# A minibinder for a DUF985 domain-containing protein

The target is a DUF985 domain-containing protein; the sequence shown may be one domain of it.

Target sequence: MNKSYFNPLAPMDKEDLIRTLELAPHVEGGYFRQTKKASDTINLAGKGRALYTSIYFLLEETNPSHFHRLTADEIWYFHAGSPLTVHMITADGHYEAVTLGLDISKGQQLHYCVPKGTIWGSTVDKDYALVSCLVAPGFEFEDFELFERADLLATYPEHKEMIEHLTRY

Starting minibinder, the first reference: PMPFMATEEFLAKLSDEQLEKLERFLDSAERDLEESFRKNPDDESIFENLRAAREEKRILRDYIERKNQ

Predicted structure:
């Protein structure tokens, strides 16, 4: 008799992941849980900062990660679900995109570092994607920049359609 | 994304200016989620996110009120 295979790498459904990983609804959309805040710190401009912070983040097709900017590098590590697209407006004003996912043969990347100062957001075409997000040095609220749609459109009129997609007003 | 929830410990670290910025952030998040909910009213996840944003706003406003007494 052949044993039925249990494939631990098979994708779990979204609700099982949320429950098993103990994810909570995020105020920006999706679900998250902080997994680590480093105990060691460094001094940046007179302020102590954790060396890094990390979260699990489950992103959904119905609520993309909207355009934002940090003063720290952020690395996203793809774990499960549908591929997701990282949308960037670079420091020189050009649009770039990277797809995170498991199909390396199609150019999907397993992880990607968005450099500090990049304006960026992300989308999932189907269902969900689960990532880990690492921020180094560790995230502090003062590093997070909010954008109004009008300000982005004034600065980058050539990216109007993307800006309207990844902002809400 | 912002990796933490409004707790007394987190809020106590913030200046008055940072508390005002956090309030504007939560107002913006709520408005985004209200629009998303209007477009997808059967999406349980959007409803849960909206409820979370409203609860975070309530916690923040209660904190600011107590701090100003």
């Amino acid at each position: 008799m052949n044993k039925s295979y249990f494939n631990p790498l098979a994708p779990m459904d979204k609700e099982d992941l949320i429950r098993t990983l103990e994810l909570a609804p995020h105020v920006e959309g999706g679900y998250f849980r902080q997994t680590k805040k480093a105990s060691d710190t460094i001094n940046l401009a007179g302020k102590g900062r954790a060396l890094y912070t990390s979260i699990y983040f489950l992103l959904e097709e119905t609520n993309p990660s909207h355009f934002h900017r940090l003063t720290a590098d952020e690395i996203w590590y793809f774990h499960a679900g549908s591929p997701l697209t990282v949308h960037m407006i670079t420091a020189d004003g050009h649009y770039e995109a990277v797809t995170l996912g498991l199909d390396i043969s199609k150019g999907q990347q397993l992880h990607y570092c968005v450099p500090k100062g990049t304006i960026w957001g992300s989308t999932v075409d189907k269902d969900y994607a689960l990532v880990s997000c690492l921020v180094a040095p560790g995230f502090e609220f003062e590093d997070f920049e909010l954008f109004e749609r009008a300000d982005l459109l004034a600065t980058y009129p050539e990216h109007k359609e993307m800006i309207e997609h990844l902002t809400r007003y | 994304p912002m990796p933490f929830m409004a707790t007394e410990e987190f809020l106590a670290k913030l200046s008055d200016e940072q508390l005002e910025k956090l309030e504007r952030f939560l107002d913006s998040a709520e408005r985004d989620l209200e629009e998303s909910f209007r477009k997808n009213p059967d999406d349980e996840s959007i409803f849960e996110n909206l409820r979370a944003a409203r609860e975070e706003k309530r916690i923040l406003r209660d904190y600011i009120e107590r701090k100003n007494q």

Every structure and every outcome described here is a computer prediction, not a laboratory measurement.

## Helices 2 and 3 against the target's strands

What happens when p.Ser36Asp, near the end of binder helix 2, is combined with p.Asn49Leu in helix 3?

Predicted affinity is much lower, and the reference stays. Asn49 starts with side-chain hydrogen bonds to the backbone of target His26 and Gly30 and lies against Gly29, while Ser36 only grazes target Asn63. The new complex has no reliable modelled placement, so its contacts cannot be read. One likely factor is that leucine's side chain cannot form hydrogen bonds.

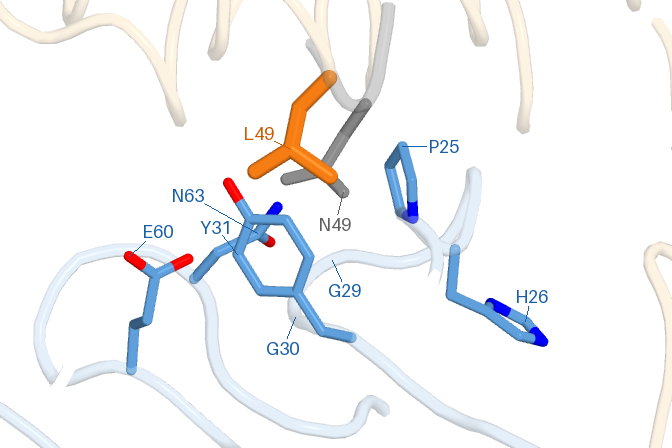
Close-up of p.Asn49Leu with target Pro25, His26, Gly29, Gly30, Tyr31, Glu60 and Asn63; the old side chain is gray, the new one orange and the target blue. Dashes in these pictures mark polar contacts in a single prediction; only those that persist from model to model count as bonds in the text.

How does the design respond to p.Met2Leu in the N-terminal loop together with p.Lys21Leu in helix 2?

The pair is disfavored by the calculation, and the reference is kept. Leu2 preserves the backbone hydrogen bonds to target His26 and Glu28 and the packing on Phe139 and Phe141, adding Phe144. Residue 21 moves from target Phe141 to Leu146. Binder Pro1 loses Cys133, but other contacts appear, so the contacts don't clearly explain the drop.

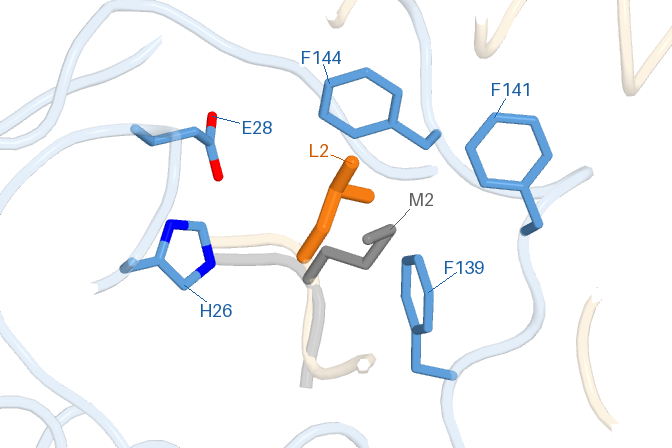
Close-up of p.Met2Leu with target His26, Glu28, Phe139, Phe141 and Phe144.

Can two aromatic rings be given up, with p.Phe4Ala in the loop and p.Phe25Leu in helix 2?

The double swap is computed to be strongly unfavorable, and the reference does not change. Phe25 originally packs against target Val27, Glu28, Phe144 and Leu146; Phe4 makes only slight contact with Phe32, Phe139 and Phe141. No dependable pose remains to show what replaces them. Both new side chains are smaller and lack a ring, which probably leaves the greasy surface less well covered.

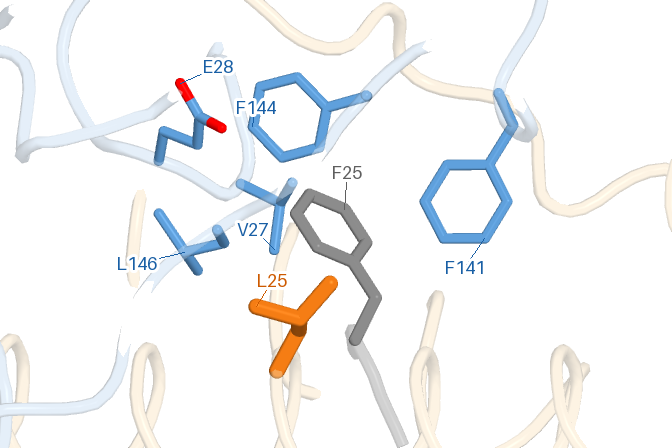
Close-up of p.Phe25Leu with target Val27, Glu28, Phe141, Phe144 and Leu146.

What do p.Arg31Lys in helix 2 and p.Ala52Leu in helix 3 do together?

This version is expected to be a far weaker binder, so the reference stands. Lys31 loses the hydrogen bond and packing that Arg31 has with target Tyr169. Leu52 gains contact, reaching His26 and Val27 as well as Pro25, yet its neighbor Ala53 no longer packs on Val27. Perhaps the larger side chain crowds a place suited to alanine, though the pair cannot separate the two effects.

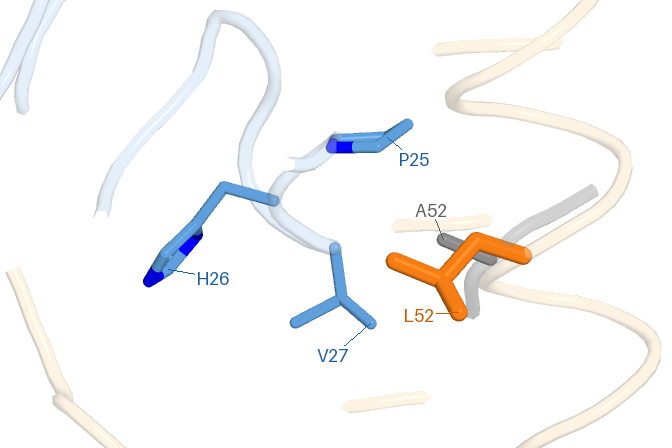
Close-up of p.Ala52Leu with target Pro25, His26 and Val27.

Does p.Lys21Phe in helix 2, tried with p.Ile46Val in helix 3, suit the target?

Predicted affinity falls sharply, and the reference remains. Before the swaps, Lys21 lies along target Phe141 and Ile46 has only a marginal contact with Thr62. Afterward the model cannot position the binder with confidence, so the contacts leave the cause open.

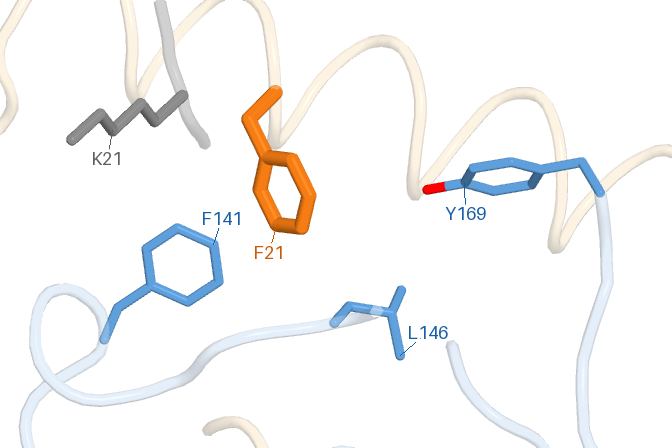
Close-up of p.Lys21Phe with target Phe141, Leu146 and Tyr169.

## The N-terminal loop and the Tyr169 edge

What if two positive charges go, through p.Lys13Ala in helix 1 and p.Arg31Met in helix 2?

The calculation sees essentially no difference, so the reference is not replaced. Ala13 removes a like-charge approach to target Lys37, while Met31 gives up the hydrogen bond and packing with Tyr169. Elsewhere, binder Asp32 forms a salt bridge with target Arg168. Relief of repulsion may offset the lost contacts, but this round cannot prove it.

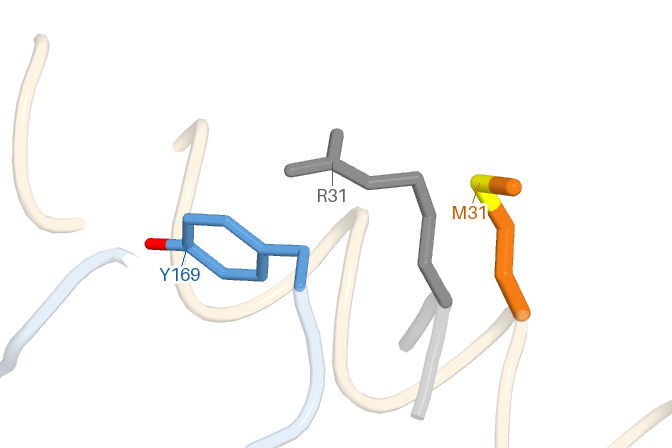
Close-up of p.Arg31Met with target Tyr169.

How does p.Pro1Gln at the start of the loop fare alongside p.Arg31Lys in helix 2?

It is expected to be a weaker binder, and the reference holds. Pro1 packs among target His26, Ile55, Phe57, Trp76 and Cys133; Gln1 swaps all of that for a backbone hydrogen bond to Glu74. Lys31 again makes no lasting contact with the target. A polar side chain is probably a poor match for the mostly nonpolar surroundings of position 1.

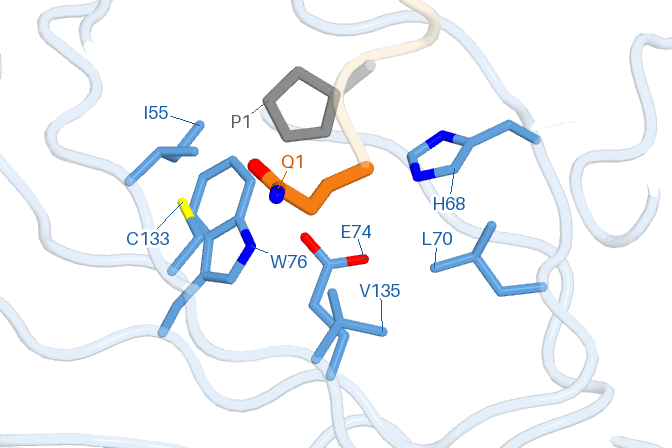
Close-up of p.Pro1Gln with target Ile55, His68, Leu70, Glu74, Trp76, Cys133 and Val135.

Would larger aromatic residues do better, with p.Pro1Tyr in the loop and p.Ala52Trp in helix 3?

Predicted affinity is lower, and the reference carries on. Tyr1 retains target His26, Ile55 and Phe57 and gains a backbone hydrogen bond to His68, but loses Trp76 and Cys133. Trp52 touches only Pro25, as Ala52 does, and nearby Glu48 loses its own packing there. Bulk may be the problem at either site, or at both.

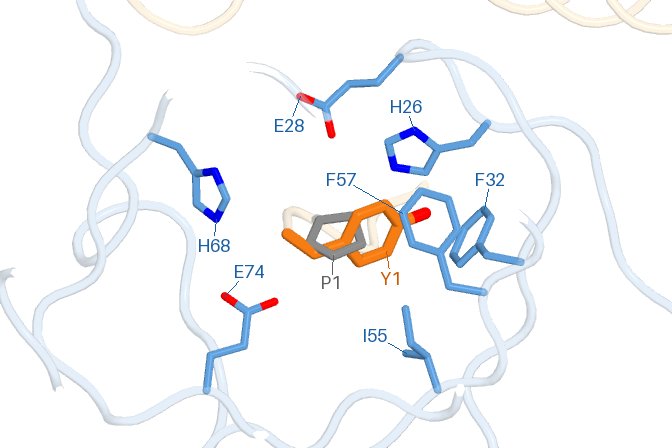
Close-up of p.Pro1Tyr with target His26, Glu28, Phe32, Ile55, Phe57, His68 and Glu74.

## Helix 3 and the Arg168 corner

What follows from placing two prolines in helix 3, p.Ser45Pro and p.Ala53Pro?

The pair is strongly disfavored by the calculation, leaving the reference in place. Ser45 normally hydrogen-bonds to target Tyr31 and Glu60, and Ala53 packs on Val27. With the prolines, no trustworthy arrangement emerges. Proline lacks the backbone hydrogen that helices use for hydrogen bonding, so a disturbed helix is a plausible cause.

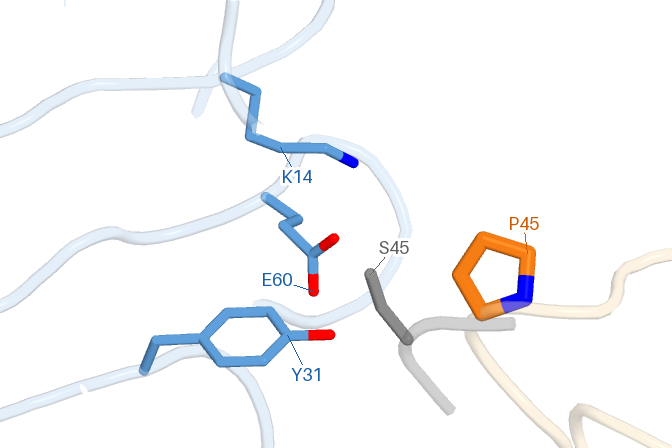
Close-up of p.Ser45Pro with target Lys14, Tyr31 and Glu60.

Can acidic side chains be trimmed, using p.Asp32Ser in helix 2 and p.Glu56Asp in helix 3?

The trimmed version is computed to be unfavorable, and the reference stays put. Ser32 still packs on target Arg168, and Asp56 still packs on Val27, just as the original residues do. The listed contacts therefore offer no explanation.

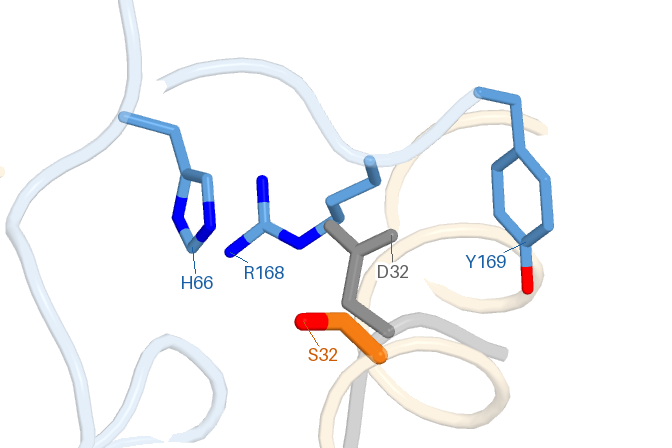
Close-up of p.Asp32Ser with target His66, Arg168 and Tyr169.

What changes when p.Phe10Trp in helix 1 accompanies p.Asp32Ser in helix 2?

Predicted affinity is practically level, so the reference is retained. Trp10 packs on target Phe141, which Phe10 only skims, and binder Lys21 gains a hydrogen bond to the backbone of Phe141. Ser32 keeps its packing on Arg168. These extra contacts bring no computed gain, and nothing here shows why.

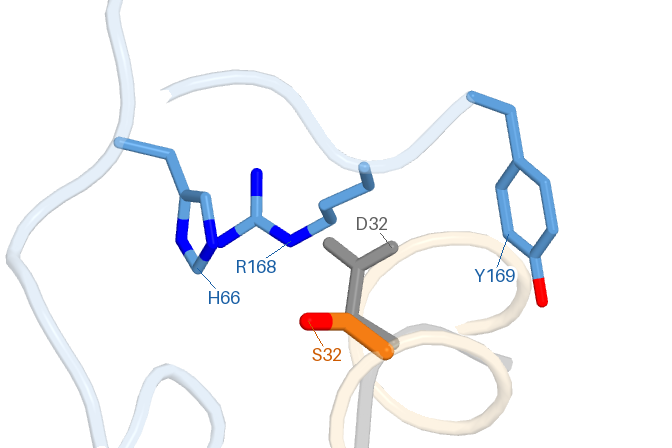
Close-up of p.Asp32Ser, from the round with p.Phe10Trp, showing target His66, Arg168 and Tyr169.

## The Phe139 strand and the far end of helix 2

What do p.Pro3His in the loop and p.Ser36Lys near the end of helix 2 bring?

Predicted affinity is higher, and this design becomes the new reference. Pro3 packs only on target Phe139. His3 keeps that contact, adds a backbone hydrogen bond to Gln34 and a side-chain one to Thr53, and packs along Ser54, Ile55, Cys133 and Val135. Lys36 hydrogen-bonds to Asn63 and to the backbone of Thr62. Longer, polar side chains probably help by reaching these partners, though the credit is shared.

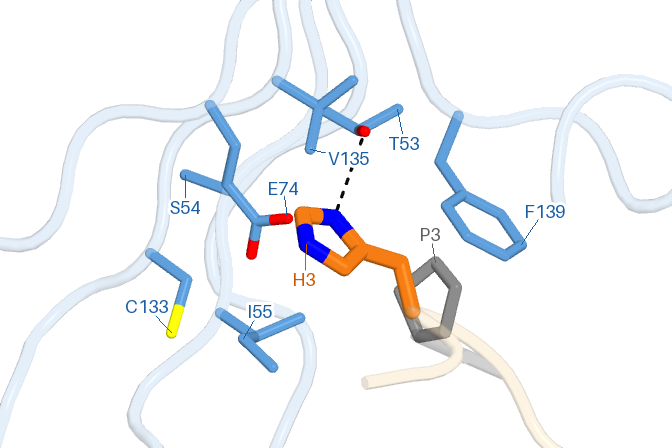
Close-up of p.Pro3His with target Thr53, Ser54, Ile55, Glu74, Cys133, Val135 and Phe139.

Starting from that design, what do two tyrosines do, p.Phe4Tyr in the loop and p.Asp32Tyr in helix 2?

The combination is favored by the calculation and is carried forward as the reference. Tyr4 holds target Phe139 and exchanges Phe141 for Gln34. Tyr32 keeps Arg168, adds packing on His66 and Tyr169, and hydrogen-bonds to His66. Lys36 loses its hydrogen bond to Asn63. The broad aromatic ring at position 32 likely contributes, but the swaps are not tested apart.

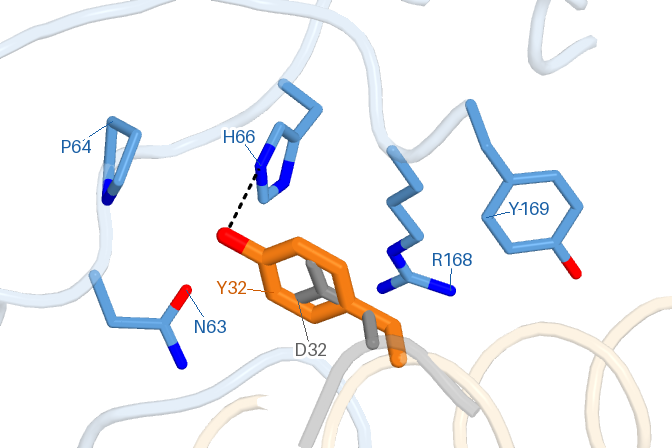
Close-up of p.Asp32Tyr with target Asn63, Pro64, His66, Arg168 and Tyr169.

How does p.Met2Leu perform in this new setting, paired with p.Glu35Arg in helix 2?

The result is expected to be a weaker binder, and the reference is unchanged. Leu2 reproduces Met2's listed contacts. Arg35 turns a residue without steady contact into one that packs on target Tyr169 and hydrogen-bonds to it and to the backbone of Arg168. Phe25 loses Val27, but overall the contacts do not account for the decline.

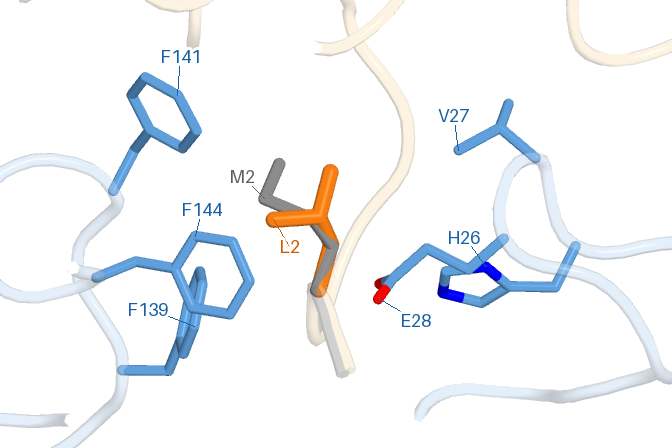
Close-up of p.Met2Leu, from the round with p.Glu35Arg, showing target His26, Val27, Glu28, Phe139, Phe141 and Phe144.

What about p.Lys36Val in helix 2 with p.Asn49Tyr in helix 3?

Predicted affinity drops a long way, and the reference remains. Val36 merely brushes target Thr62, losing Lys36's hydrogen bond to that residue's backbone. Tyr49 packs more widely, on Gly29, Gly30, Tyr31 and Asn63, and bonds to Glu60, but no longer to the backbone of His26. Lost polar contacts may outweigh the added surface.

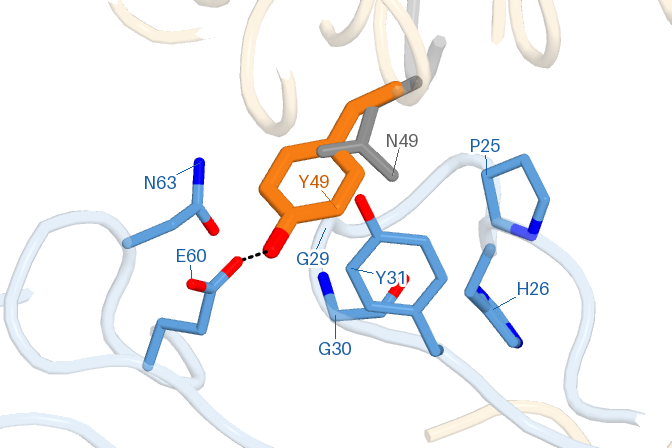
Close-up of p.Asn49Tyr with target Pro25, His26, Gly29, Gly30, Tyr31, Glu60 and Asn63.

## Met2, Asn49 and the Val27 surface

Does p.Met2Leu behave differently beside p.Gln18Val in helix 2?

The calculation rates the pair about equal to the reference, which is kept. Leu2 holds all of Met2's contacts and adds target His26. Val18 still packs on Glu142 but loses Gln18's hydrogen bond to it, and binder Phe10 and Phe25 each lose a contact. Small gains and losses may simply balance.

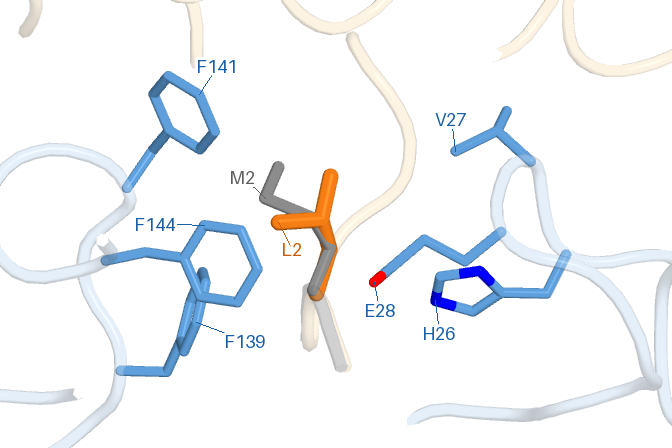
Close-up of p.Met2Leu, from the round with p.Gln18Val, showing target His26, Val27, Glu28, Phe139, Phe141 and Phe144.

What if the loop takes a charge, p.Met2Lys, while helix 3 takes p.Asn49Ser?

This pair is computed to be highly unfavorable, and the reference persists. Met2 sits against target Phe139, Phe141 and Phe144, and Asn49 bonds to the backbone of His26 and Gly30. The model finds no convincing pose for the variant. A charged lysine is probably costly among those phenylalanines, although serine may contribute too.

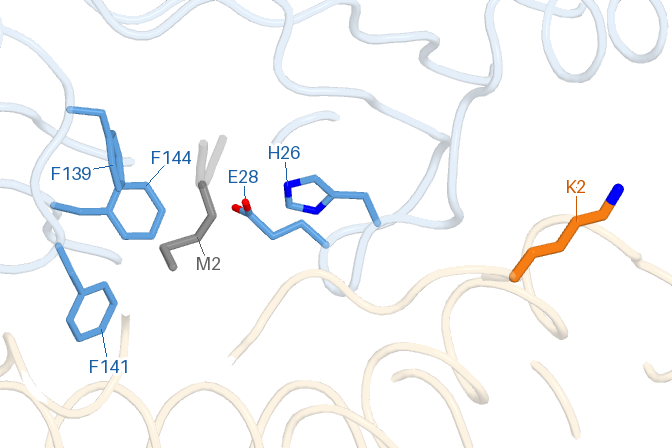
Close-up of p.Met2Lys laid onto the earlier design's pose, with target His26, Glu28, Phe139, Phe141 and Phe144.

Can helix 2 and helix 3 both be shortened near Val27, with p.Leu26Val and p.Glu56Asp?

Predicted affinity is lower, so the reference stands. Leu26 and Glu56 both pack on target Val27; Val26 loses steady contact and Asp56 hardly reaches it. The shorter side chains probably cover Val27 less well.

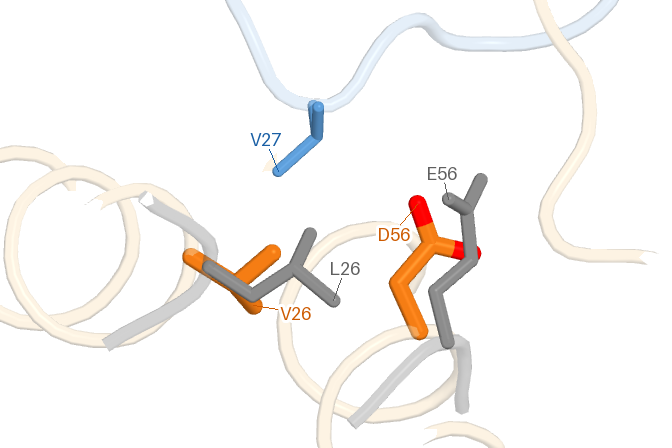
Close-up of p.Leu26Val and p.Glu56Asp with target Val27.

## The final design and what the target wants

The best design overall carries p.Pro3His, p.Phe4Tyr, p.Asp32Tyr and p.Ser36Lys, and is expected to be a far stronger binder than the start.

Final sequence: PMHYMATEEFLAKLSDEQLEKLERFLDSAERYLEEKFRKNPDDESIFENLRAAREEKRILRDYIERKNQ

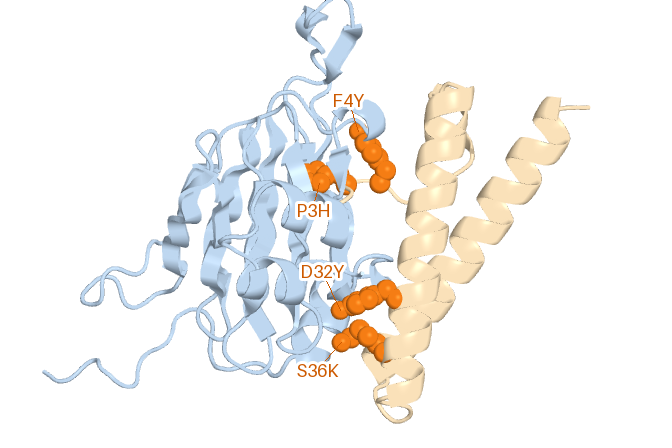
The whole final complex, with the target pale blue, the binder pale orange and the side chains that differ from the start as orange spheres.

The predictions favor a snug, mostly nonpolar loop. Pro1 fits beside target Phe57, Trp76 and Cys133, and both replacements score lower, though always with a partner swap. Position 2 wants an uncharged, greasy side chain: leucine ranges from neutral to worse, and the lysine pair fails badly. His3 and an aromatic residue at position 4 suit the Phe139 strand.

On helix 2, the predictions favor keeping Phe25 and Leu26 over Val27, Tyr32 by His66 and Arg168, and Lys36 by Thr62. Arg31's contact with Tyr169 looks less essential, since one pair without it holds level.

On helix 3, Asn49 deserves the most caution: leucine, tyrosine and serine all appear in much weaker pairs. Small Ala52 seems preferable to leucine or tryptophan, and Glu56 to aspartate. Prolines within this helix are best avoided. Because every round pairs two swaps, each single-residue lesson remains provisional, and extra contacts alone do not guarantee a better prediction.